# Shaping an antibody against a bacterial plasmid stabilization protein

The target is a bacterial plasmid stabilization system protein. The site is a largely helical surface where hydrophobic side chains lie among charged ones.

Target sequence: MHVKWLRTALKNLDDELEYIAREDHELAVKIYAHIQDAVDNLKQFPDSSRPGRIFGTRELVISRYNYLIPYRVREDVVEILRVFHTSRKQPIKW

The binder is an antibody Fv, made of heavy and light variable domains.

Starting design: VH: QVQLQESGPGLVKPSETLSLTCTVSGFSVSRHSLHWVRQAPGKGLEWLGVIIYNGATTYNTPFTSRLTISVDTSKNQFSLKLSSVTAADTAVYYCARRYLAALDHWGQGTLVTVSS VL: EIVLTQSPDFQSVTPKEKVTITCRASQSVGDYLHWYQQKPDQSPKLLIKHASELESGIPSRFSGSGSGTDFTLTINSLEAEDAATYYCQQSESAPNTFGQGTKLEIK

This is the structural model for those sequences.
């Protein structure tokens, strides 16, 4: 099982980490580590997350830092679709 | 396959800057964080710091004024600079990849001796 | 800073015996505690992650347990090749400190 980040998900992650790192490098490092760990864990447990709002997707919830990561499983690939911060509001539809 | 390789001068004079490079393959620097750890001869492991792909760092407190960790994503390389070195900085220096919270791959280490 | 204290510092052991090494944290690290093996003149090698998860390729005679502040590495039937120094490490907070190490030798 492999993880693939769509370009939009990488952009979401890049923007979020840059926003945080302007003020707090340590927090940016922690959040990155936590997101990466949670995403990599999907390689073993791809069906462990709740069903997503969009049919055929699941949502990885990172409650500690208020992130929501929609993904889907295609063959042997976990595709990461977006990275949303729930407190800073992202579009509900995407 | 994941590989990390430290490189740099083995001998550094006191008061000068120690400079090391970690060259990685089998993974992208843009998807992982990299840690630096050192080990003085006959001593235990000492965590130095971490960097993520956007350049954000966290350093061990005694090193915050002397240590700089950087990343060059186009070269798949990390760098360490430690200024104002003394004999106490003589150690084997390791770079290591973080995966699922642990340091799962380590370089072979490079000995740096600080001596006149 | 979270201090990790290992016990014992040194142990001379007979093959086939059970060996227990402990690691105590000065404050809770949850399950963000990892164990490494280092043989002479080699890099550290990950054995156990998240207190109890055996790393791929590590023999099943190694196991880990604990959470919070008290952790244990167990070798259930020591082999001669297990002579090494063992370190615990926490990754709950920076600095991601290591214990002082436990050296195992074969009698």
């Amino acid at each position: 099982m492999h993880v693939k980040w769509l370009r939009t998900a990488l952009k979401n992650l890049d923007d979020e980490l840059e926003y945080i790192a302007r003020e707090d490098h340590e927090l940016a490092v922690k959040i990155y580590a936590h997101i990466q760990d949670a995403v990599d864990n999907l390689k073993q447990f791809p069906d462990s997350s709740r069903p997503g709002r969009i049919f055929g997707t699941r949502e990885l919830v990172i409650s500690r830092y208020n992130y929501l990561i929609p993904y889907r499983v295609r063959e042997d690939v976990v595709e990461i679709l977006r990275v949303f911060h729930t407190s800073r509001k992202q579009p509900i539809k995407w | 396959q994941v590989q990390l390789q430290e490189s740099g001068p083995g001998l550094v004079k006191p008061s000068e800057t120690l400079s090391l490079t970690c060259t990685v393959s089998g993974f992208s620097v843009s998807r992982h964080s990299l840690h630096w750890v050192r080990q003085a001869p006959g001593k235990g492991l000492e965590w130095l710091g971490v960097i993520i792909y956007n350049g954000a760092t966290t350093y061990n407190t005694p090193f915050t004024s002397r240590l700089t960790i950087s990343v060059d994503t186009s070269k798949n390389q990390f760098s360490l600079k430690l200024s104002s070195v003394t004999a106490a900085d003589t150690a084997v220096y390791y770079c290591a990849r973080r995966y699922l919270a642990a340091l799962d791959h380590w370089g072979q280490g490079t000995l740096v001796t600080v001596s006149s | 800073e979270i201090v990790l204290t290992q016990s014992p510092d040194f142990q001379s052991v007979t093959p086939k015996e059970k060996v227990t090494i402990t690691c105590r944290a000065s404050q809770s690290v949850g399950d963000y505690l990892h164990w490494y093996q280092q043989k002479p003149d080699q890099s550290p090698k990950l054995l156990i992650k998240h207190a109890s998860e055996l790393e791929s390729g590590i023999p099943s005679r190694f196991s880990g347990s604990g959470s919070g502040t008290d952790f244990t590495l167990t070798i259930n039937s020591l082999e001669a090749e297990d002579a090494a120094t063992y370190y615990c490490q926490q990754s709950e907070s920076a600095p991601n400190t290591f214990g002082q190490g436990t050296k195992l030798e074969i009698k």

All structures and outcomes are computational, reflecting predicted interface quality rather than experimental measurement. Numbering runs sequentially along each chain. Each trial modifies the best design so far, called the reference, and is compared with it.

## 1. What does light Y32K do in CDR-L1?

The calculation strongly disfavors it. Light Y32 has no steady contact with the target, yet with a flexible, positive lysine replacing its ring, the antibody cannot be placed reliably. The contacts do not explain this result.

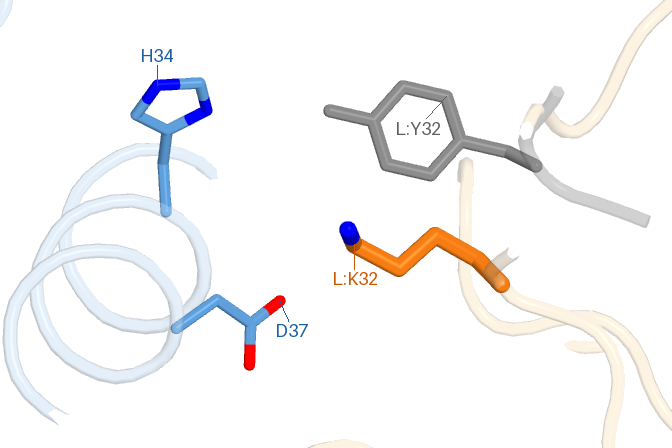
Light Y32K is shown with the old side chain in gray, the new one in orange, and target H34 and D37 in blue. These views use one predicted model apiece and draw its polar contacts as dashes; only those that persist from model to model count as bonds in the text.

## 2. How does heavy A56D fare in CDR-H2?

This variant is expected to be a much weaker binder. Heavy A56 rests against target H25, whereas the aspartate variant has no dependable binding geometry. A charged group may be costly to bury where the methyl group sat.

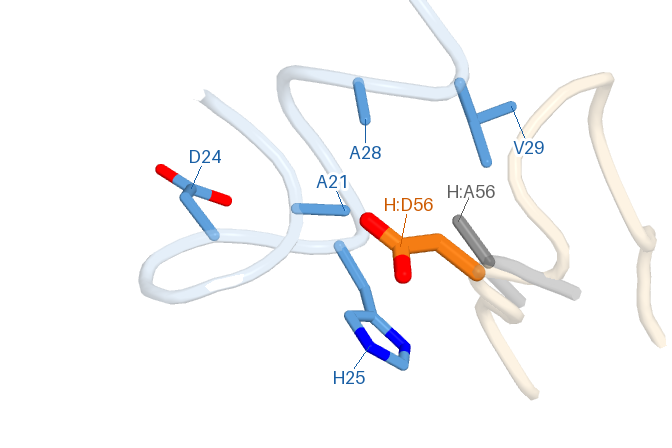
Heavy A56D is overlaid on the reference pose near target A21, D24, H25 and A28.

## 3. What happens when heavy H32Y and I52L are combined?

The pair is strongly disfavored by the calculation. In the reference, the backbone of heavy H32 in CDR-H1 hydrogen-bonds to target Y32, while heavy I52 in CDR-H2 packs against target V29 and Y32. The mutated complex is too uncertain to interpret. Both mutations could disturb the fit around the same target tyrosine, but their effects cannot be separated.

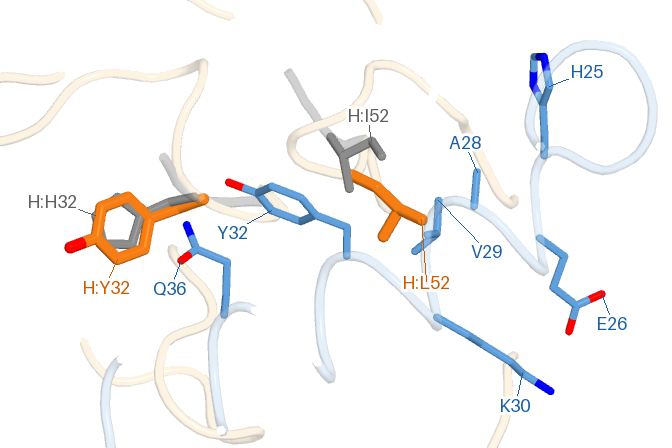
Heavy H32Y and I52L are overlaid on the reference pose near target V29, Y32 and Q36.

## 4. What follows from heavy G55E with R98Y?

Much weaker binding is expected. Heavy G55 in CDR-H2 only grazes target H25. Heavy R98 in CDR-H3 forms a salt bridge with target D37, lies against target A33 and hydrogen-bonds to that alanine's backbone. The variant finds no convincing placement. Losing the arginine's charge is a plausible cause, though replacing a flexible glycine may also matter.

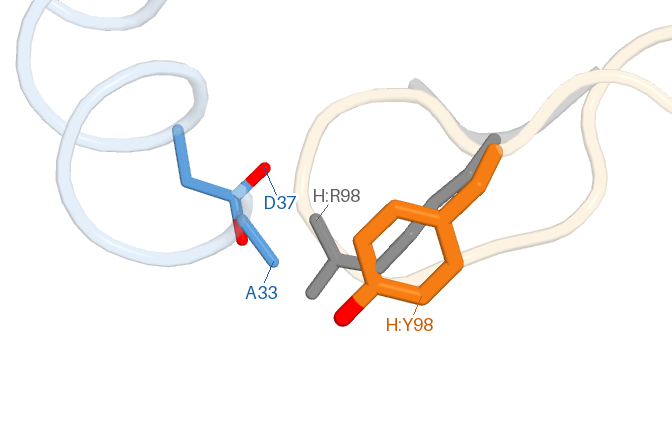
Heavy R98Y is overlaid on the reference pose beside target A33 and D37.

## 5. What does heavy I52V change?

The calculation disfavors it by a wide margin. Valine is just one carbon smaller than the isoleucine that meets target V29 and Y32, yet the modelled complex becomes unreliable. Hydrophobic character alone seems insufficient here, and the side chain's reach probably counts too.

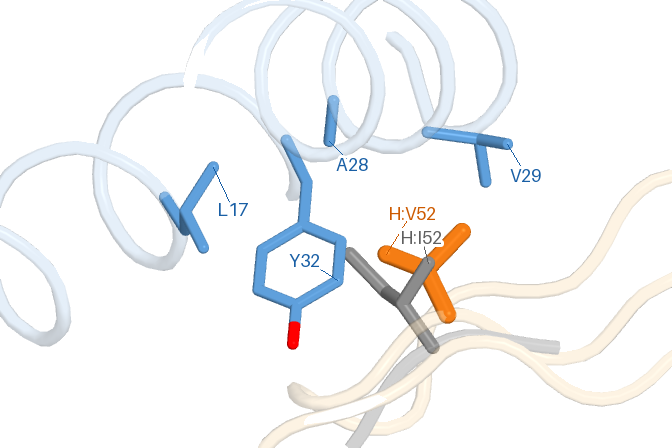
Heavy I52V is overlaid on the reference pose among target L17, A28, V29 and Y32.

## 6. How does heavy R98K compare?

It is expected to bind far more weakly. Lysine keeps the positive charge, but no clear binding mode emerges. Arginine's longer side chain and flat, hydrogen-bonding tip may be what let it engage target D37 and the backbone of target A33 at once.

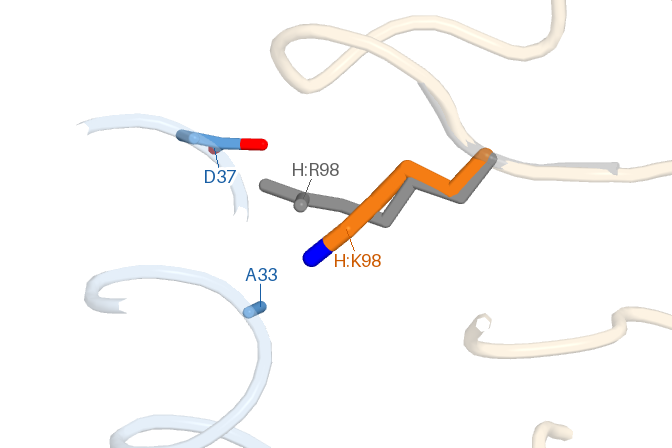
Heavy R98K is overlaid on the reference pose next to target A33 and D37.

## 7. What do heavy Y53W and N54F do together?

These CDR-H2 mutations are heavily disfavored by the calculation. Heavy Y53 lies against target D14, L17 and Y32 and hydrogen-bonds to that aspartate, while heavy N54 skims target L17, E18 and A21. The variant's placement is uncertain. Added bulk or the missing tyrosine hydroxyl could be responsible, and neither mutation is tested alone.

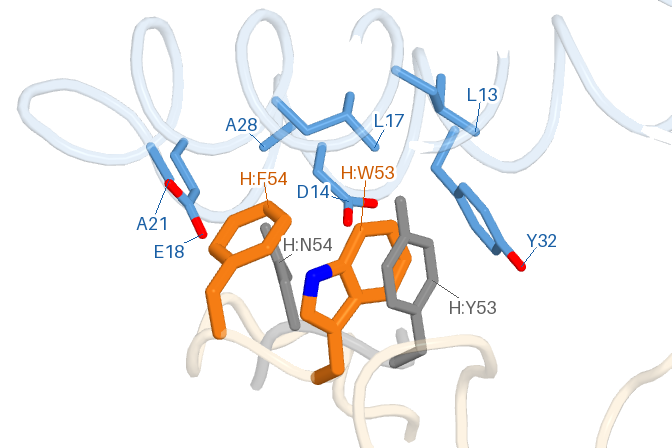
Heavy Y53W and N54F appear with target D14, L17, E18, A21 and Y32.

## 8. What is the effect of heavy A56G?

A much weaker binder is expected. Glycine removes the methyl group that meets target H25, and the antibody no longer has a well-defined position. Lost packing, a looser loop or both could account for this.

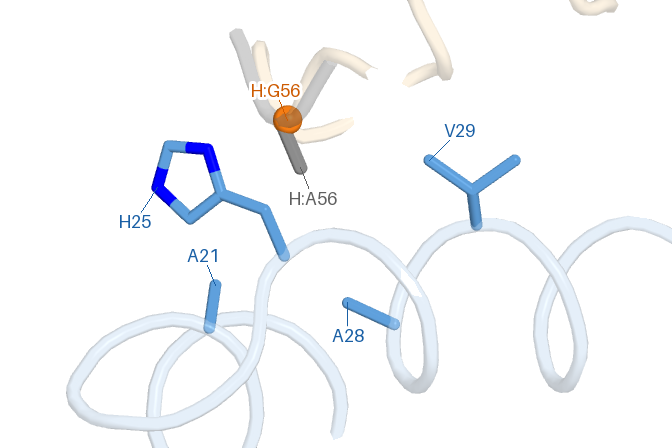
Heavy A56G is overlaid on the reference pose near target A21, H25, A28 and V29.

## 9. What is the effect of heavy A56I?

It is strongly favored by the calculation and becomes the reference. Where alanine meets only target H25, isoleucine reaches target L17, A21, H25 and A28. CDR-L3 gains contacts too: light E92 forms a salt bridge and a backbone hydrogen bond with target K30, and the backbone of light A94 bonds to target E26.

Together with the aspartate and glycine results, this suggests a mostly nonpolar patch that rewards a larger hydrophobic side chain.

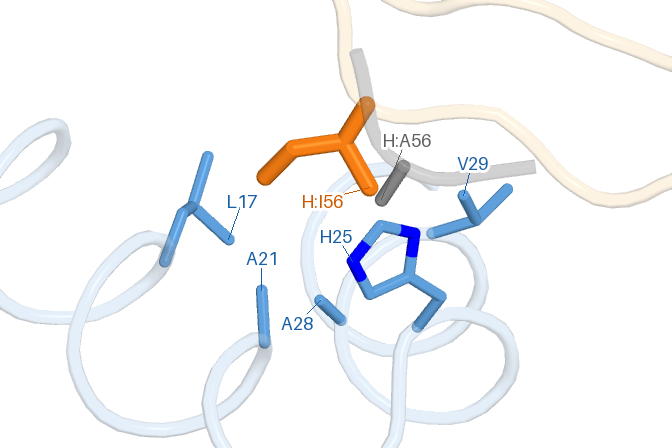
Heavy A56I appears among target L17, A21, H25, A28 and V29.

## 10. How do heavy R31D and T58A fare as a pair?

The variant is expected to be a stronger binder, and both mutations join the reference. In CDR-H1, heavy R31 leans on target L10 and makes backbone hydrogen bonds to target Y32 and Q36. Aspartate keeps only the bond to Q36. In CDR-H2, heavy A58 retains threonine's contact with target E26 and adds target V29.

Elsewhere, heavy L100 gains target N41, heavy I52 loses target V29, and light A94 loses its bond to target E26. These mixed changes offer no clear explanation, and neither mutation can take the credit alone.

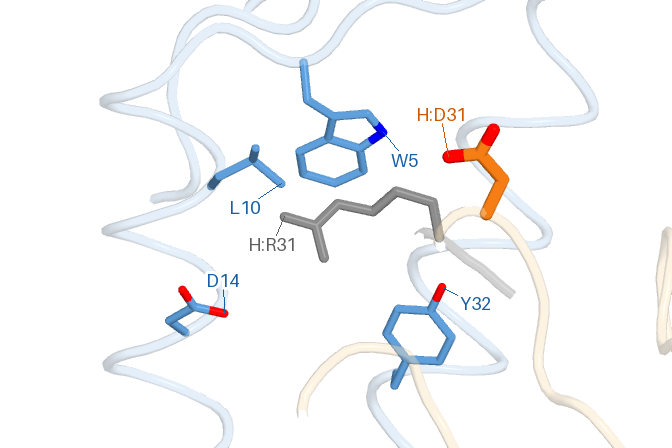
Heavy R31D appears with target W5, L10, D14 and Y32.

## 11. What happens with light Y32D?

The calculation strongly disfavors it. In the current reference, light Y32 only brushes target H34 and D37. The variant adopts a different pose, where the aspartate forms a salt bridge with target K43 but sits near the negative target D40. Repulsion may contribute, although the poor result with lysine as well suggests that the ring has a structural role or that either charge is unwelcome.

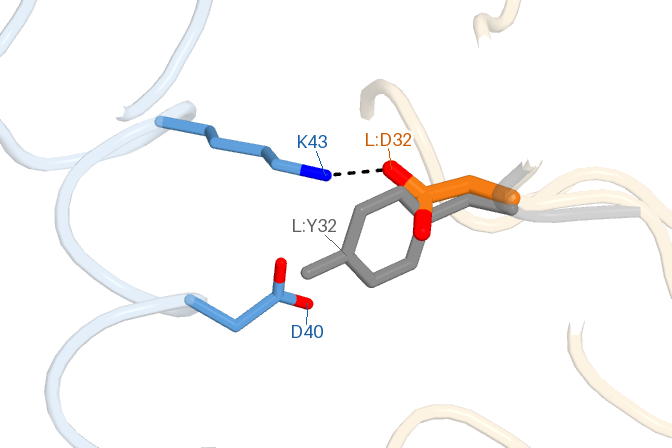
Light Y32D appears near target D40 and K43, with the reference binder overlaid on the new pose.

## 12. What does heavy S33L do in CDR-H1?

Stronger binding is expected, so the mutation is carried forward. Serine makes only glancing contact with target Y32 and A33, whereas leucine packs against both. Covering the ring and methyl group with a nonpolar side chain probably outweighs the accompanying loss of contact between heavy V50 and target V29.

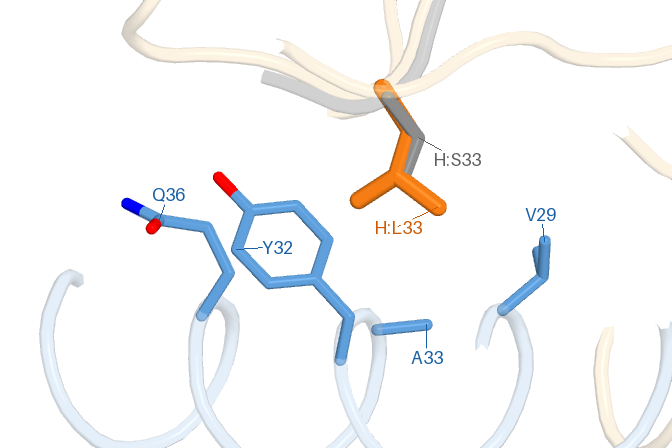
Heavy S33L appears beside target V29, Y32, A33 and Q36.

## 13. How does heavy I52W compare?

It is expected to be a far weaker binder. Heavy I52 sits against target Y32, and with tryptophan there the calculation yields no trustworthy complex. Since the smaller valine also fares badly, this position seems to accept a narrow range of sizes and shapes.

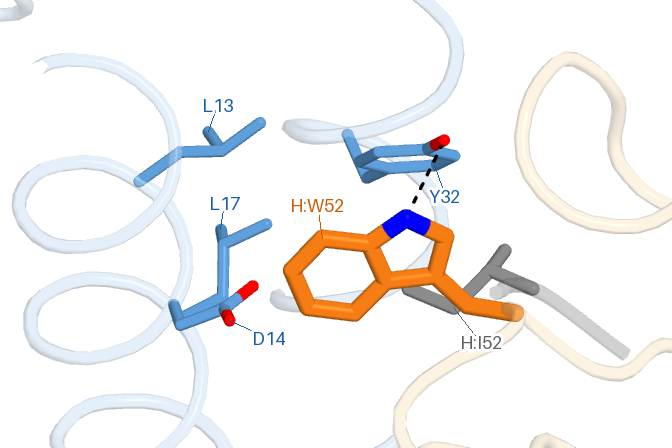
Heavy I52W appears with target L13, D14, L17 and Y32.

## 14. What comes of heavy Y99F with light S93I?

The calculation rates the pair about level with the reference, which stays as it is. Heavy 99 in CDR-H3 still contacts target D40, and light 93 in CDR-L3 still contacts target K30. Heavy L100 gains a backbone hydrogen bond to target D40, while heavy R98 loses its packing against target A33. Neither hydroxyl appears essential, though opposing effects could cancel.

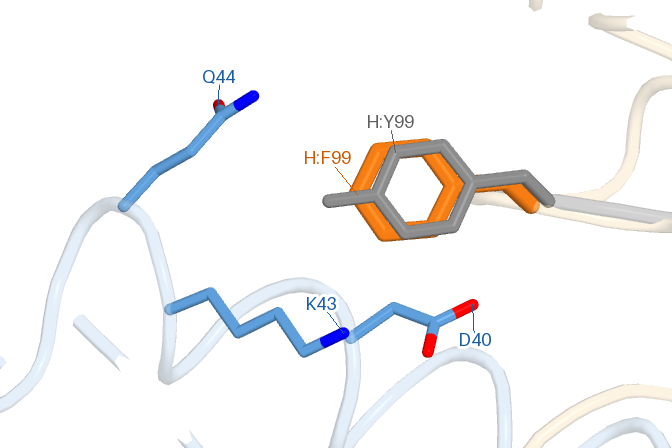
Heavy Y99F appears near target D40, K43 and Q44.

## 15. What does heavy Y53I change?

This mutation is disfavored by the calculation. Tyrosine spans target L13, D14, L17 and Y32 and hydrogen-bonds to D14. Isoleucine keeps only the contact with target Y32. Heavy I52 regains target V29, but that apparently cannot make up for the broad ring and its polar tip.

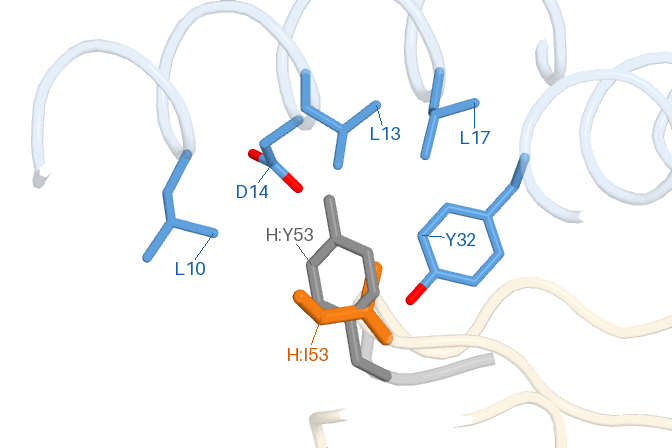
Heavy Y53I appears among target L10, L13, D14, L17 and Y32.

## 16. How does heavy L33E fare?

It is expected to be a weaker binder. Glutamate still lies against target Y32 and A33, but heavy R98 loses its packing against that alanine, and heavy L100 loses target N41. The likely cost is a charge placed on a surface better suited to leucine, even though the immediate neighbors are unchanged.

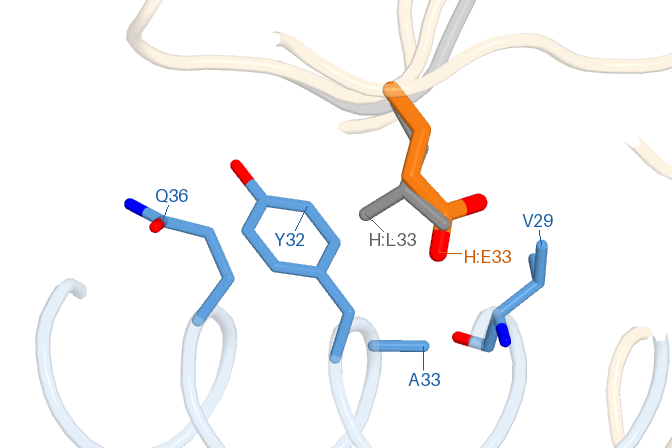
Heavy L33E appears beside target V29, Y32, A33 and Q36.

## The resulting design

The best design overall is the variant made in trial 12, carrying heavy R31D, S33L, A56I and T58A. It is expected to be a much stronger binder than the start, and its interface is predicted with confidence.

Final design: VH: QVQLQESGPGLVKPSETLSLTCTVSGFSVSDHLLHWVRQAPGKGLEWLGVIIYNGITAYNTPFTSRLTISVDTSKNQFSLKLSSVTAADTAVYYCARRYLAALDHWGQGTLVTVSS VL: EIVLTQSPDFQSVTPKEKVTITCRASQSVGDYLHWYQQKPDQSPKLLIKHASELESGIPSRFSGSGSGTDFTLTINSLEAEDAATYYCQQSESAPNTFGQGTKLEIK

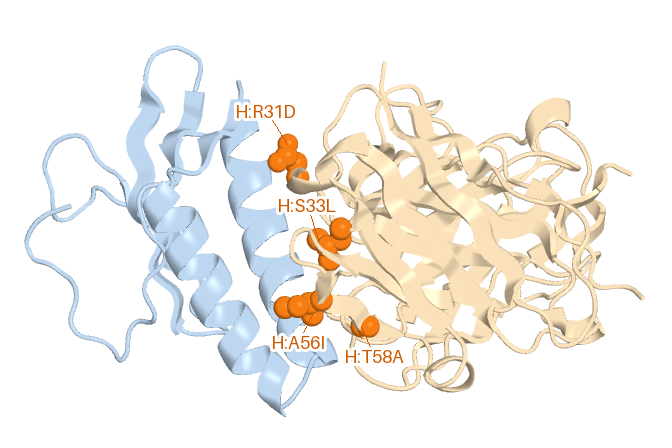
The whole final complex shows the target in pale blue and the binder in pale orange, with side chains that differ from the start as orange spheres.

## What this target wants from a binder

The predictions favor closely fitted hydrophobic side chains on the heavy chain. Isoleucine at heavy 56 covers target L17, A21, H25 and A28, while leucine at heavy 33 and isoleucine at heavy 52 gather around target Y32. Tyrosine at heavy 53 extends this packing and hydrogen-bonds to target D14. Heavy D31 and A58 are favored as a pair, with their separate roles unresolved.

For target D37, the predictions favor arginine at heavy 98, and the backbone of heavy A101 bonds to the same aspartate. Heavy Y99 and L100 cover target D40, and light E92 forms salt bridges with target K30 and R64, although heavy 100, heavy 101 and light 92 are never varied. Heavy Y99F and light S93I are tolerated together.

The calculations argue against glutamate at heavy 33, aspartate or glycine at heavy 56, valine or tryptophan at heavy 52, isoleucine at heavy 53 and lysine at heavy 98. They also favor keeping tyrosine at light 32 over either charge, despite how little it touches the target.